# Side-chain requirements of a nanobody against a Rhodococcus envelope stress protein

## The target and its site

The target was an Asp23/Gls24 family envelope stress response protein from Rhodococcus, of which the sequence used may represent one domain.

Target sequence: MTTPAEPAELAAAAALQVPGVAELHGGAFGEVATYLPGRRVTGIRLGADTCAVHLVVEYPADLYAVAAAVRDRLRPLVGVPVDVTIEDLRTPSPDGEHPTSEVTQ

Starting nanobody (VHH): QVQLVESGGGLVRPGGSLRLSCAASGSISSFGSIGWYRQAPGKQRELVARITSVGITYYADSVKGRFTISRDNAKNAVYLQMNSLKPEDTAVYYCNARDLEDGELEYWGQGTQVTVSS

Here is the predicted structure of the unmutated complex.
């Protein structure tokens, strides 16, 4: 018997589908999560009055555009204000490498 | 400008049922969510159930399986069916709505009393 997906799980799936989102991030200490019976949703803290979403975003990206898209995608699903935090950026391989902390030229 | 009006509260014995209604003065399609909070004497107000503009529902753990929220866009109303009521469900129940575009903009009804007692 499958259990219907909870709102926090729907929110996590939707956030991961937004172009530019690399993964969800549980915060520096793992504190950003929603706890469900027998499981947890990392990177989404869905409360009664707000929803916090923490992300790792692909580099290069327009960070404001990615955050806005996540917010807009999640708002109708969770029904409360959505507060998006970008915790980190991820660079593409194959050899790329050079990191977001350094912009040349 | 938006007014929310609750009805359907009352006195019921344990194991009984009640159906709460929340009618809105504006179109409920303009809300990102509509739901019910409750507050018992000496306790903080708590979310009971919420339905979003796309029909996703949320329930507090204490009411899952017993309460059902539904929306009727044609009647412009939201309902809370409360079954298997317990004394712990005794509280004032408030309808709450949040704006679709600005989710920090909230509207509250005046509340309706539900009392579950033998």

Residues are numbered sequentially along each chain, without an antibody numbering scheme. Binding was never measured, and every structure and outcome described here was computed.

The site on the target comprised a helix end and the loop following it (Arg75 to Pro81), an adjacent strand and loop (Leu46 to Asp49), and the N-terminal residues Glu6, Pro7 and Leu10. Each variant was made from the best design so far, called the reference, and compared with it.

## The loops around target Ala48 and Pro81

The first variant changed binder Gly32 to Glu and Arg50 to Glu, and was a far poorer predicted binder. Gly32, in CDR1, had only grazed target Gly79, while Arg50, in CDR2, had hydrogen-bonded to the backbone of target Ala48. Glutamate cannot donate such a bond, which may partly explain why no reliable pose emerged.

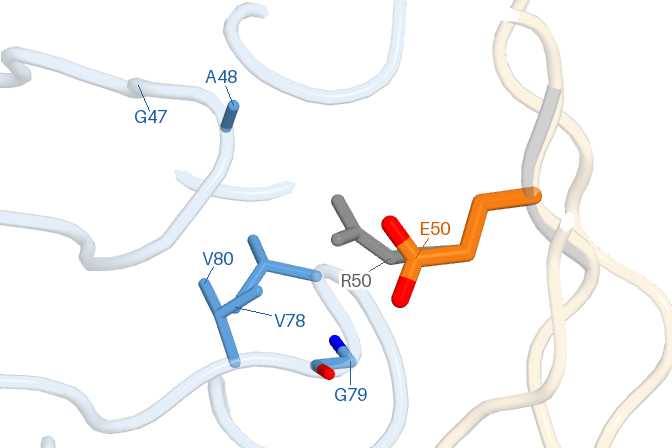
Arg50 to Glu on the reference pose near target Ala48 and Gly79, with the old side chain gray, the new one orange and target residues blue. The close-ups each come from a single predicted structure, whose polar contacts are dashed; the text follows the consensus of the predictions, so the two can differ.

Combining Arg50 to Ile with Arg98 to Glu also gave a much poorer predicted binder, with no dependable placement. Arg98, in CDR3, had formed a salt bridge with target Asp49 and rested against Val80. Glutamate would bring a like charge to that aspartate, and isoleucine could not replace the hydrogen bond of Arg50, so either substitution could have been responsible.

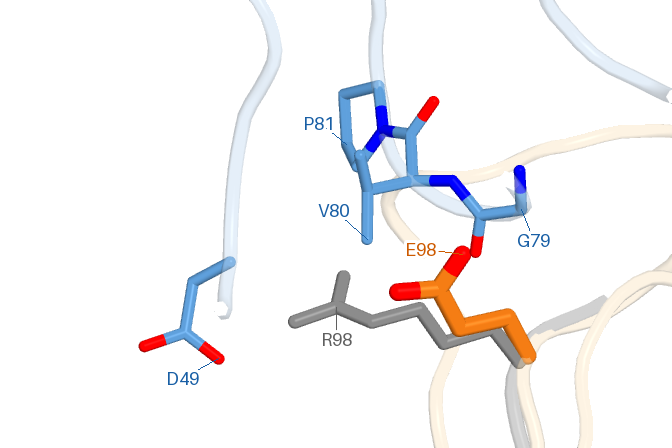
Arg98 to Glu on the reference pose, beside target Asp49 and Val80.

With Ile56 to Val and Glu104 to Ser, the nanobody was a far poorer predicted binder. Ile56, in CDR2, had lain against a nonpolar patch of target Pro7, Leu10 and Leu77, and Glu104, in CDR3, against target Pro81. Both replacements were shorter and may have reduced packing, although the pose was too uncertain to tell.

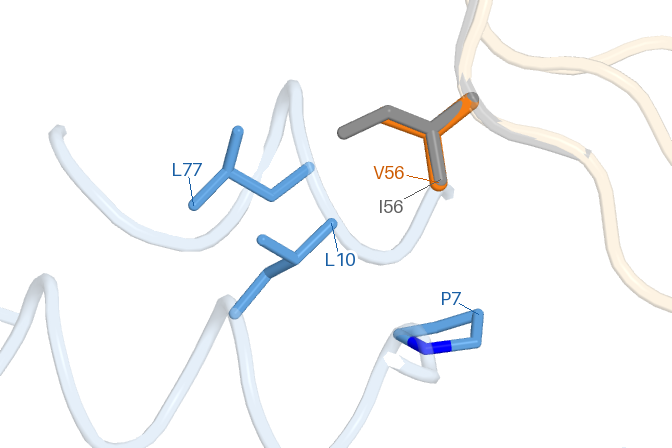
Ile56 to Val on the reference pose, facing target Pro7, Leu10 and Leu77.

Arg98 to Phe, together with Leu100 to Val, made a much poorer predicted binder that lacked a settled pose. Phenylalanine could in principle cover target Val80 but offered no charge to Asp49. Since Leu100, in CDR3, had scarcely reached target Arg75, the missing arginine seemed the likelier cause.

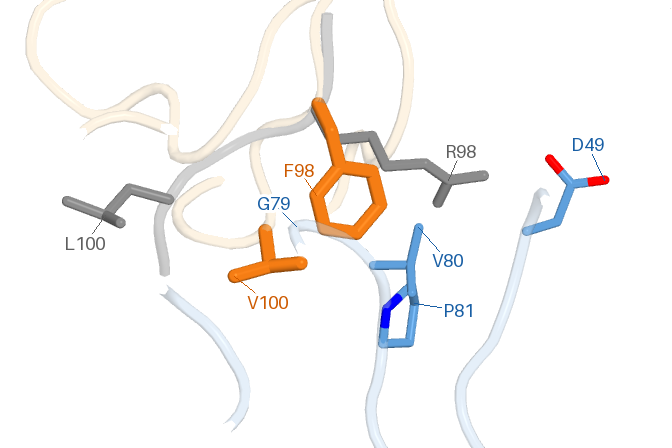
Arg98 to Phe and Leu100 to Val on the reference pose, with target Asp49, Val80 and Pro81.

The variant carrying Ser53 to Tyr and Arg98 to Ser was likewise a far poorer predicted binder and could not be placed reliably. Serine at 98 gave up both the charge and the reach of arginine. Tyrosine added considerable bulk to CDR2 where Ser53 had just brushed target Pro76, so crowding was also possible.

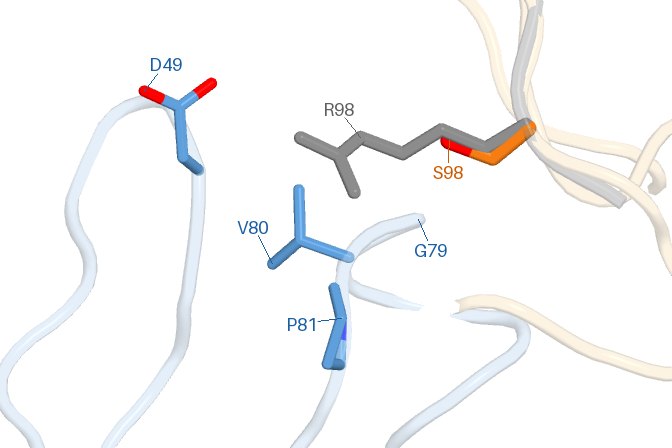
Arg98 to Ser on the reference pose, near target Asp49 and Val80.

A much poorer predicted binder, again without a trustworthy pose, came from Gly103 to Leu and Glu104 to Ser. Gly103 had made marginal contact with target Pro81, against which Glu104 had packed. Leucine may have crowded the proline or restricted CDR3, but the serine, common to this variant and an earlier one, remained equally suspect.

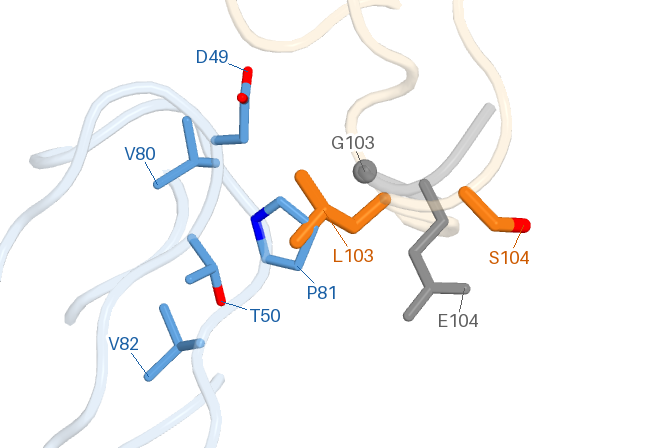
Gly103 to Leu and Glu104 to Ser on the reference pose, near target Val80 and Pro81.

## CDR2 against target Pro7 and Pro76

Substituting Ile56 to Phe and Tyr58 to Ile produced a far poorer predicted binder. Both original residues had touched target Pro7, and Ile56 had also met Leu10 and Leu77. A rigid ring might fit that patch badly, but no credible pose was available to separate the two effects.

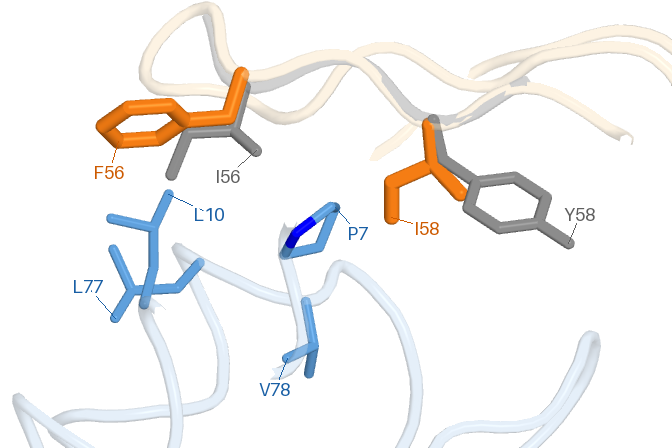
Ile56 to Phe and Tyr58 to Ile on the reference pose, with target Pro7, Leu10, Leu77 and Val78.

When Ser53 to Val accompanied Tyr58 to Ile, the result was a better predicted binder, which became the reference. Val53 packed against target Pro76, which serine had hardly touched, and Ile58 retained Pro7 while reaching Leu46 and Val78. Binder Arg50 gained a hydrogen bond to the Val78 backbone and contact with Val80, and binder Thr52 settled against Leu77. Branched aliphatic side chains appeared to suit this nonpolar surface, though neither substitution could be credited alone. The result also pointed to Phe56 as the likelier problem in the preceding variant.

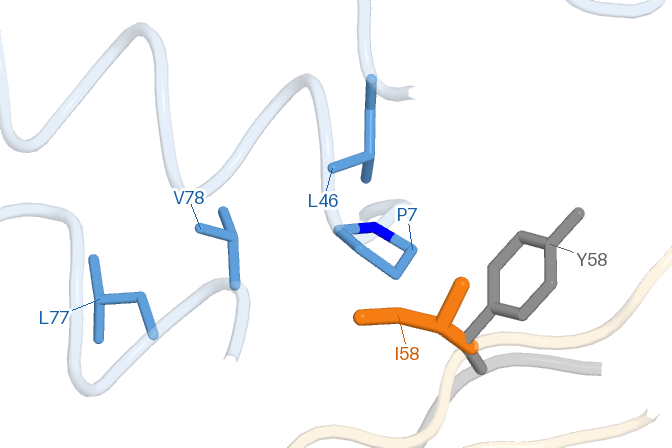
Tyr58 to Ile among target Pro7, Leu46, Leu77 and Val78.

## CDR3 between target Arg75 and Asp49

Gly103 to Asp with Glu106 to Gln yielded a better predicted binder, and both were carried forward. Asp103 formed a salt bridge with target Arg75 and packed against Pro81, while Gln106 removed a negative charge near target Asp49 and made no persistent contact. The backbone of binder Asp99 gained a hydrogen bond to Arg75, and Glu104 left Pro81. Improved charge complementarity was a plausible explanation, but it could have arisen at either position.

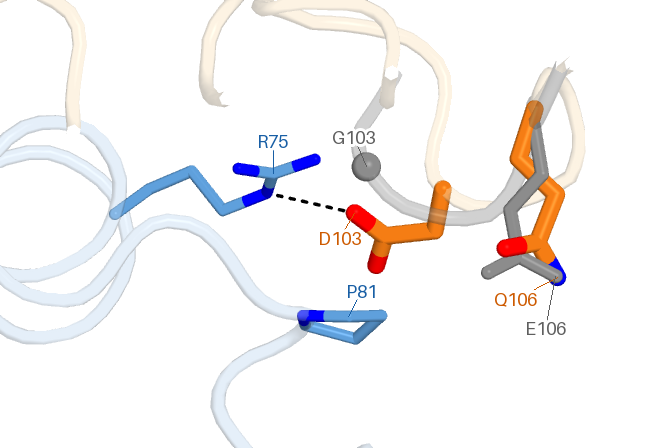
Gly103 to Asp and Glu106 to Gln, shown with target Arg75 and Pro81.

## CDR1 and CDR2 along target Arg75 to Val80

The pairing of Arg50 to Leu and Ile56 to Val was a far poorer predicted binder, with an unresolved pose. In the reference, Arg50 hydrogen-bonded to the backbone of target Gly47, Ala48 and Val78, which a leucine side chain cannot do. Valine may also have underfilled the patch at target Pro7, Leu10 and Leu77.

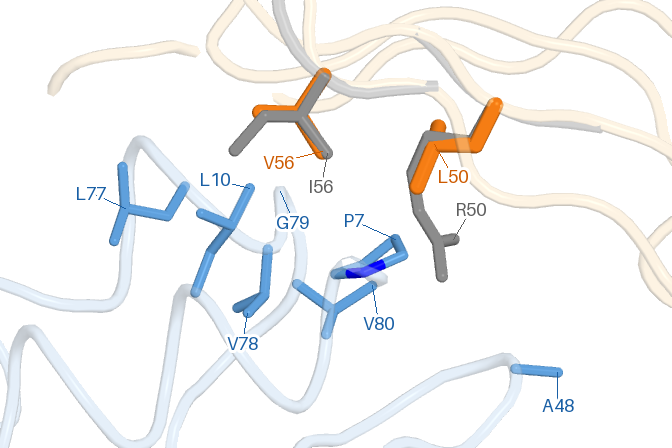
Arg50 to Leu and Ile56 to Val on the reference pose, with target Pro7, Leu10, Ala48, Leu77 and Val78.

Changing Thr52 to Phe and Leu100 to Gln left a much poorer predicted binder and no reliable complex. Thr52 had hydrogen-bonded to the backbone of target Pro76 and Leu77 and fitted closely against Leu77, Val78 and Gly79. Phenylalanine lacked the hydroxyl and was probably too large, whereas Leu100 had only skimmed target Arg75 and Pro76.

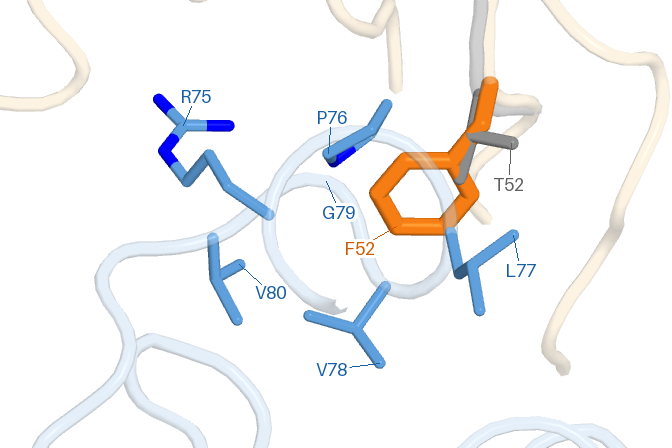
Thr52 to Phe on the reference pose, beside target Pro76 to Gly79.

Ser33 to Arg plus Ile56 to Leu was another far poorer predicted binder whose placement stayed uncertain. Ser33, in CDR1, had sat against target Gly79 and hydrogen-bonded to its backbone, probably leaving little room for arginine. Leucine preserved the size of Ile56 but shifted its branch point, which might have disturbed packing.

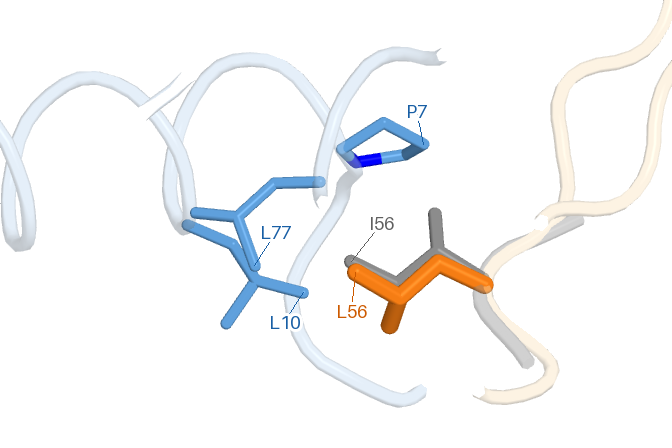
Ile56 to Leu on the reference pose, facing target Pro7, Leu10 and Leu77.

The single substitution Gly32 to Val gave a better predicted binder and was adopted as the reference. Valine packed against target Arg75 and Gly79, which glycine had merely grazed, and so presumably filled a gap. The backbone of binder Leu100 gained a hydrogen bond to Arg75, and Asp103 packed against the same arginine, although Arg50 lost its bond to target Val78.

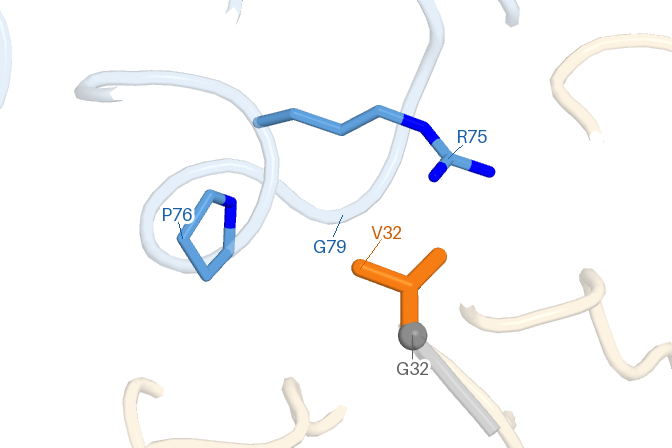
Gly32 to Val beside target Arg75, Pro76 and Gly79.

## The flanks at target Leu10 and Arg75

With Ile56 to Arg and Asp103 to Asn, the design was a much poorer predicted binder and had no well-defined pose. Arginine introduced a charge at the nonpolar patch of target Pro7, Leu10 and Leu77, and asparagine removed the charge that had paired with target Arg75. Either might have contributed.

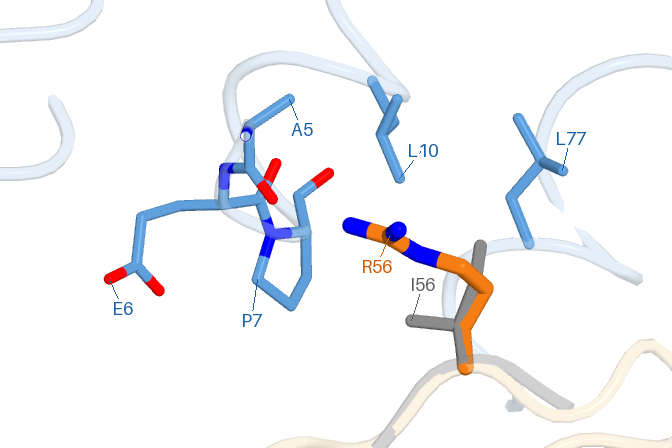
Ile56 to Arg on the reference pose, near target Glu6, Pro7, Leu10 and Leu77.

Glu101 to Asp and Asp103 to Ser, both in CDR3, made an essentially equivalent predicted binder, so the reference was retained. Asp101 lost the faint contact Glu101 had made with target Arg75, and Ser103 still packed against Arg75 and Pro81 without a salt bridge. Binder Asp99 lost its backbone bond to Arg75, while Arg98 and Glu104 gained contact with Pro81, perhaps compensating. The salt bridge thus appeared dispensable here, making Arg56 the stronger suspect in the preceding variant.

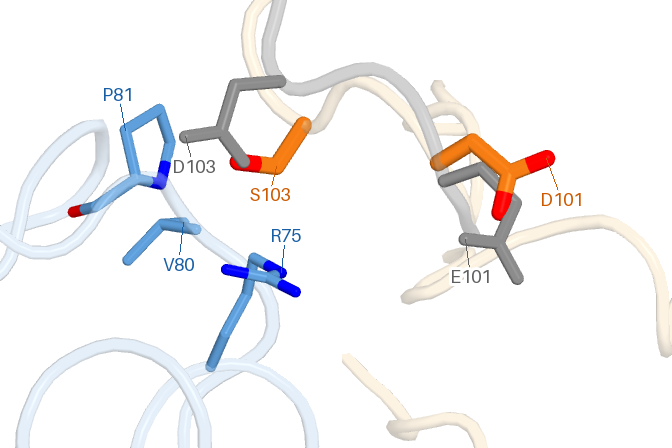
Asp103 to Ser and Glu101 to Asp, with target Arg75, Val80 and Pro81.

Ile56 to Pro with Asp102 to Glu proved a far poorer predicted binder. Proline kept contact with target Pro7 and Leu10 but not Leu77, and binder Val53 lost Pro76, suggesting that CDR2 had shifted. Position 102, in CDR3, only brushed target Arg75 before and after. New polar contacts, from binder Arg50 to the target Val78 backbone and from binder Lys64 to target Glu6, evidently did not compensate.

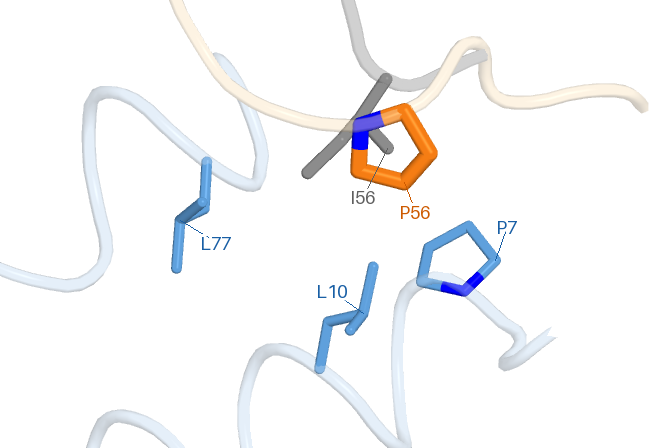
Ile56 to Pro beside target Pro7, Leu10 and Leu77.

## The interface as a whole

The best design carried Gly32 to Val, Ser53 to Val, Tyr58 to Ile, Gly103 to Asp and Glu106 to Gln. It was a far better predicted binder than the starting nanobody, with a confidently modelled interface.

Final sequence: QVQLVESGGGLVRPGGSLRLSCAASGSISSFVSIGWYRQAPGKQRELVARITVVGITIYADSVKGRFTISRDNAKNAVYLQMNSLKPEDTAVYYCNARDLEDDELQYWGQGTQVTVSS

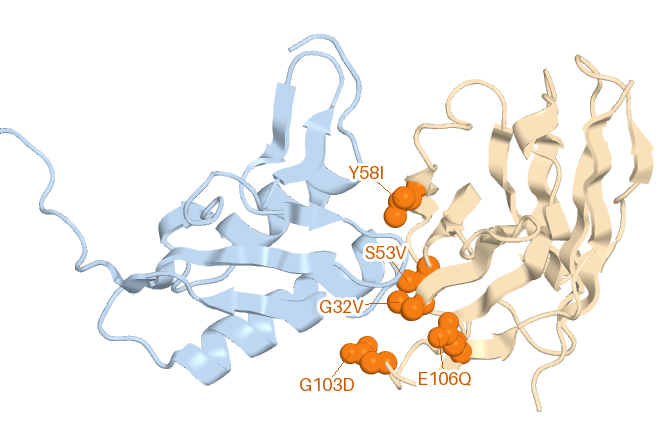
The final complex, with the target pale blue, the binder pale orange and side chains that differ from the start as orange spheres.

The predictions favored compact aliphatic side chains on the binder: Val32 against target Arg75 and Gly79, Val53 and Val54 against Pro76, Ile58 against Pro7 and Val78, and Ile56 against Pro7, Leu10 and Leu77. Every variant that replaced Ile56 was a far poorer predicted binder, although each carried a second substitution.

Polar contacts completed the modelled interface. Small hydroxyl residues at binder positions 33 and 52 met the target backbone at Gly79 and Pro76, and Arg50 met it at Ala48. Arg98 paired with target Asp49, and the unvaried framework residues Tyr37 and Leu47 also engaged that loop. Position 103 accommodated Asp or Ser beside target Arg75 and Pro81, and a neutral residue at 106 avoided a like charge near Asp49. With the caveat that most substitutions came in pairs, the predictions disfavored removing either arginine, adding bulk at 33 or 52, and altering the size, shape or charge of Ile56.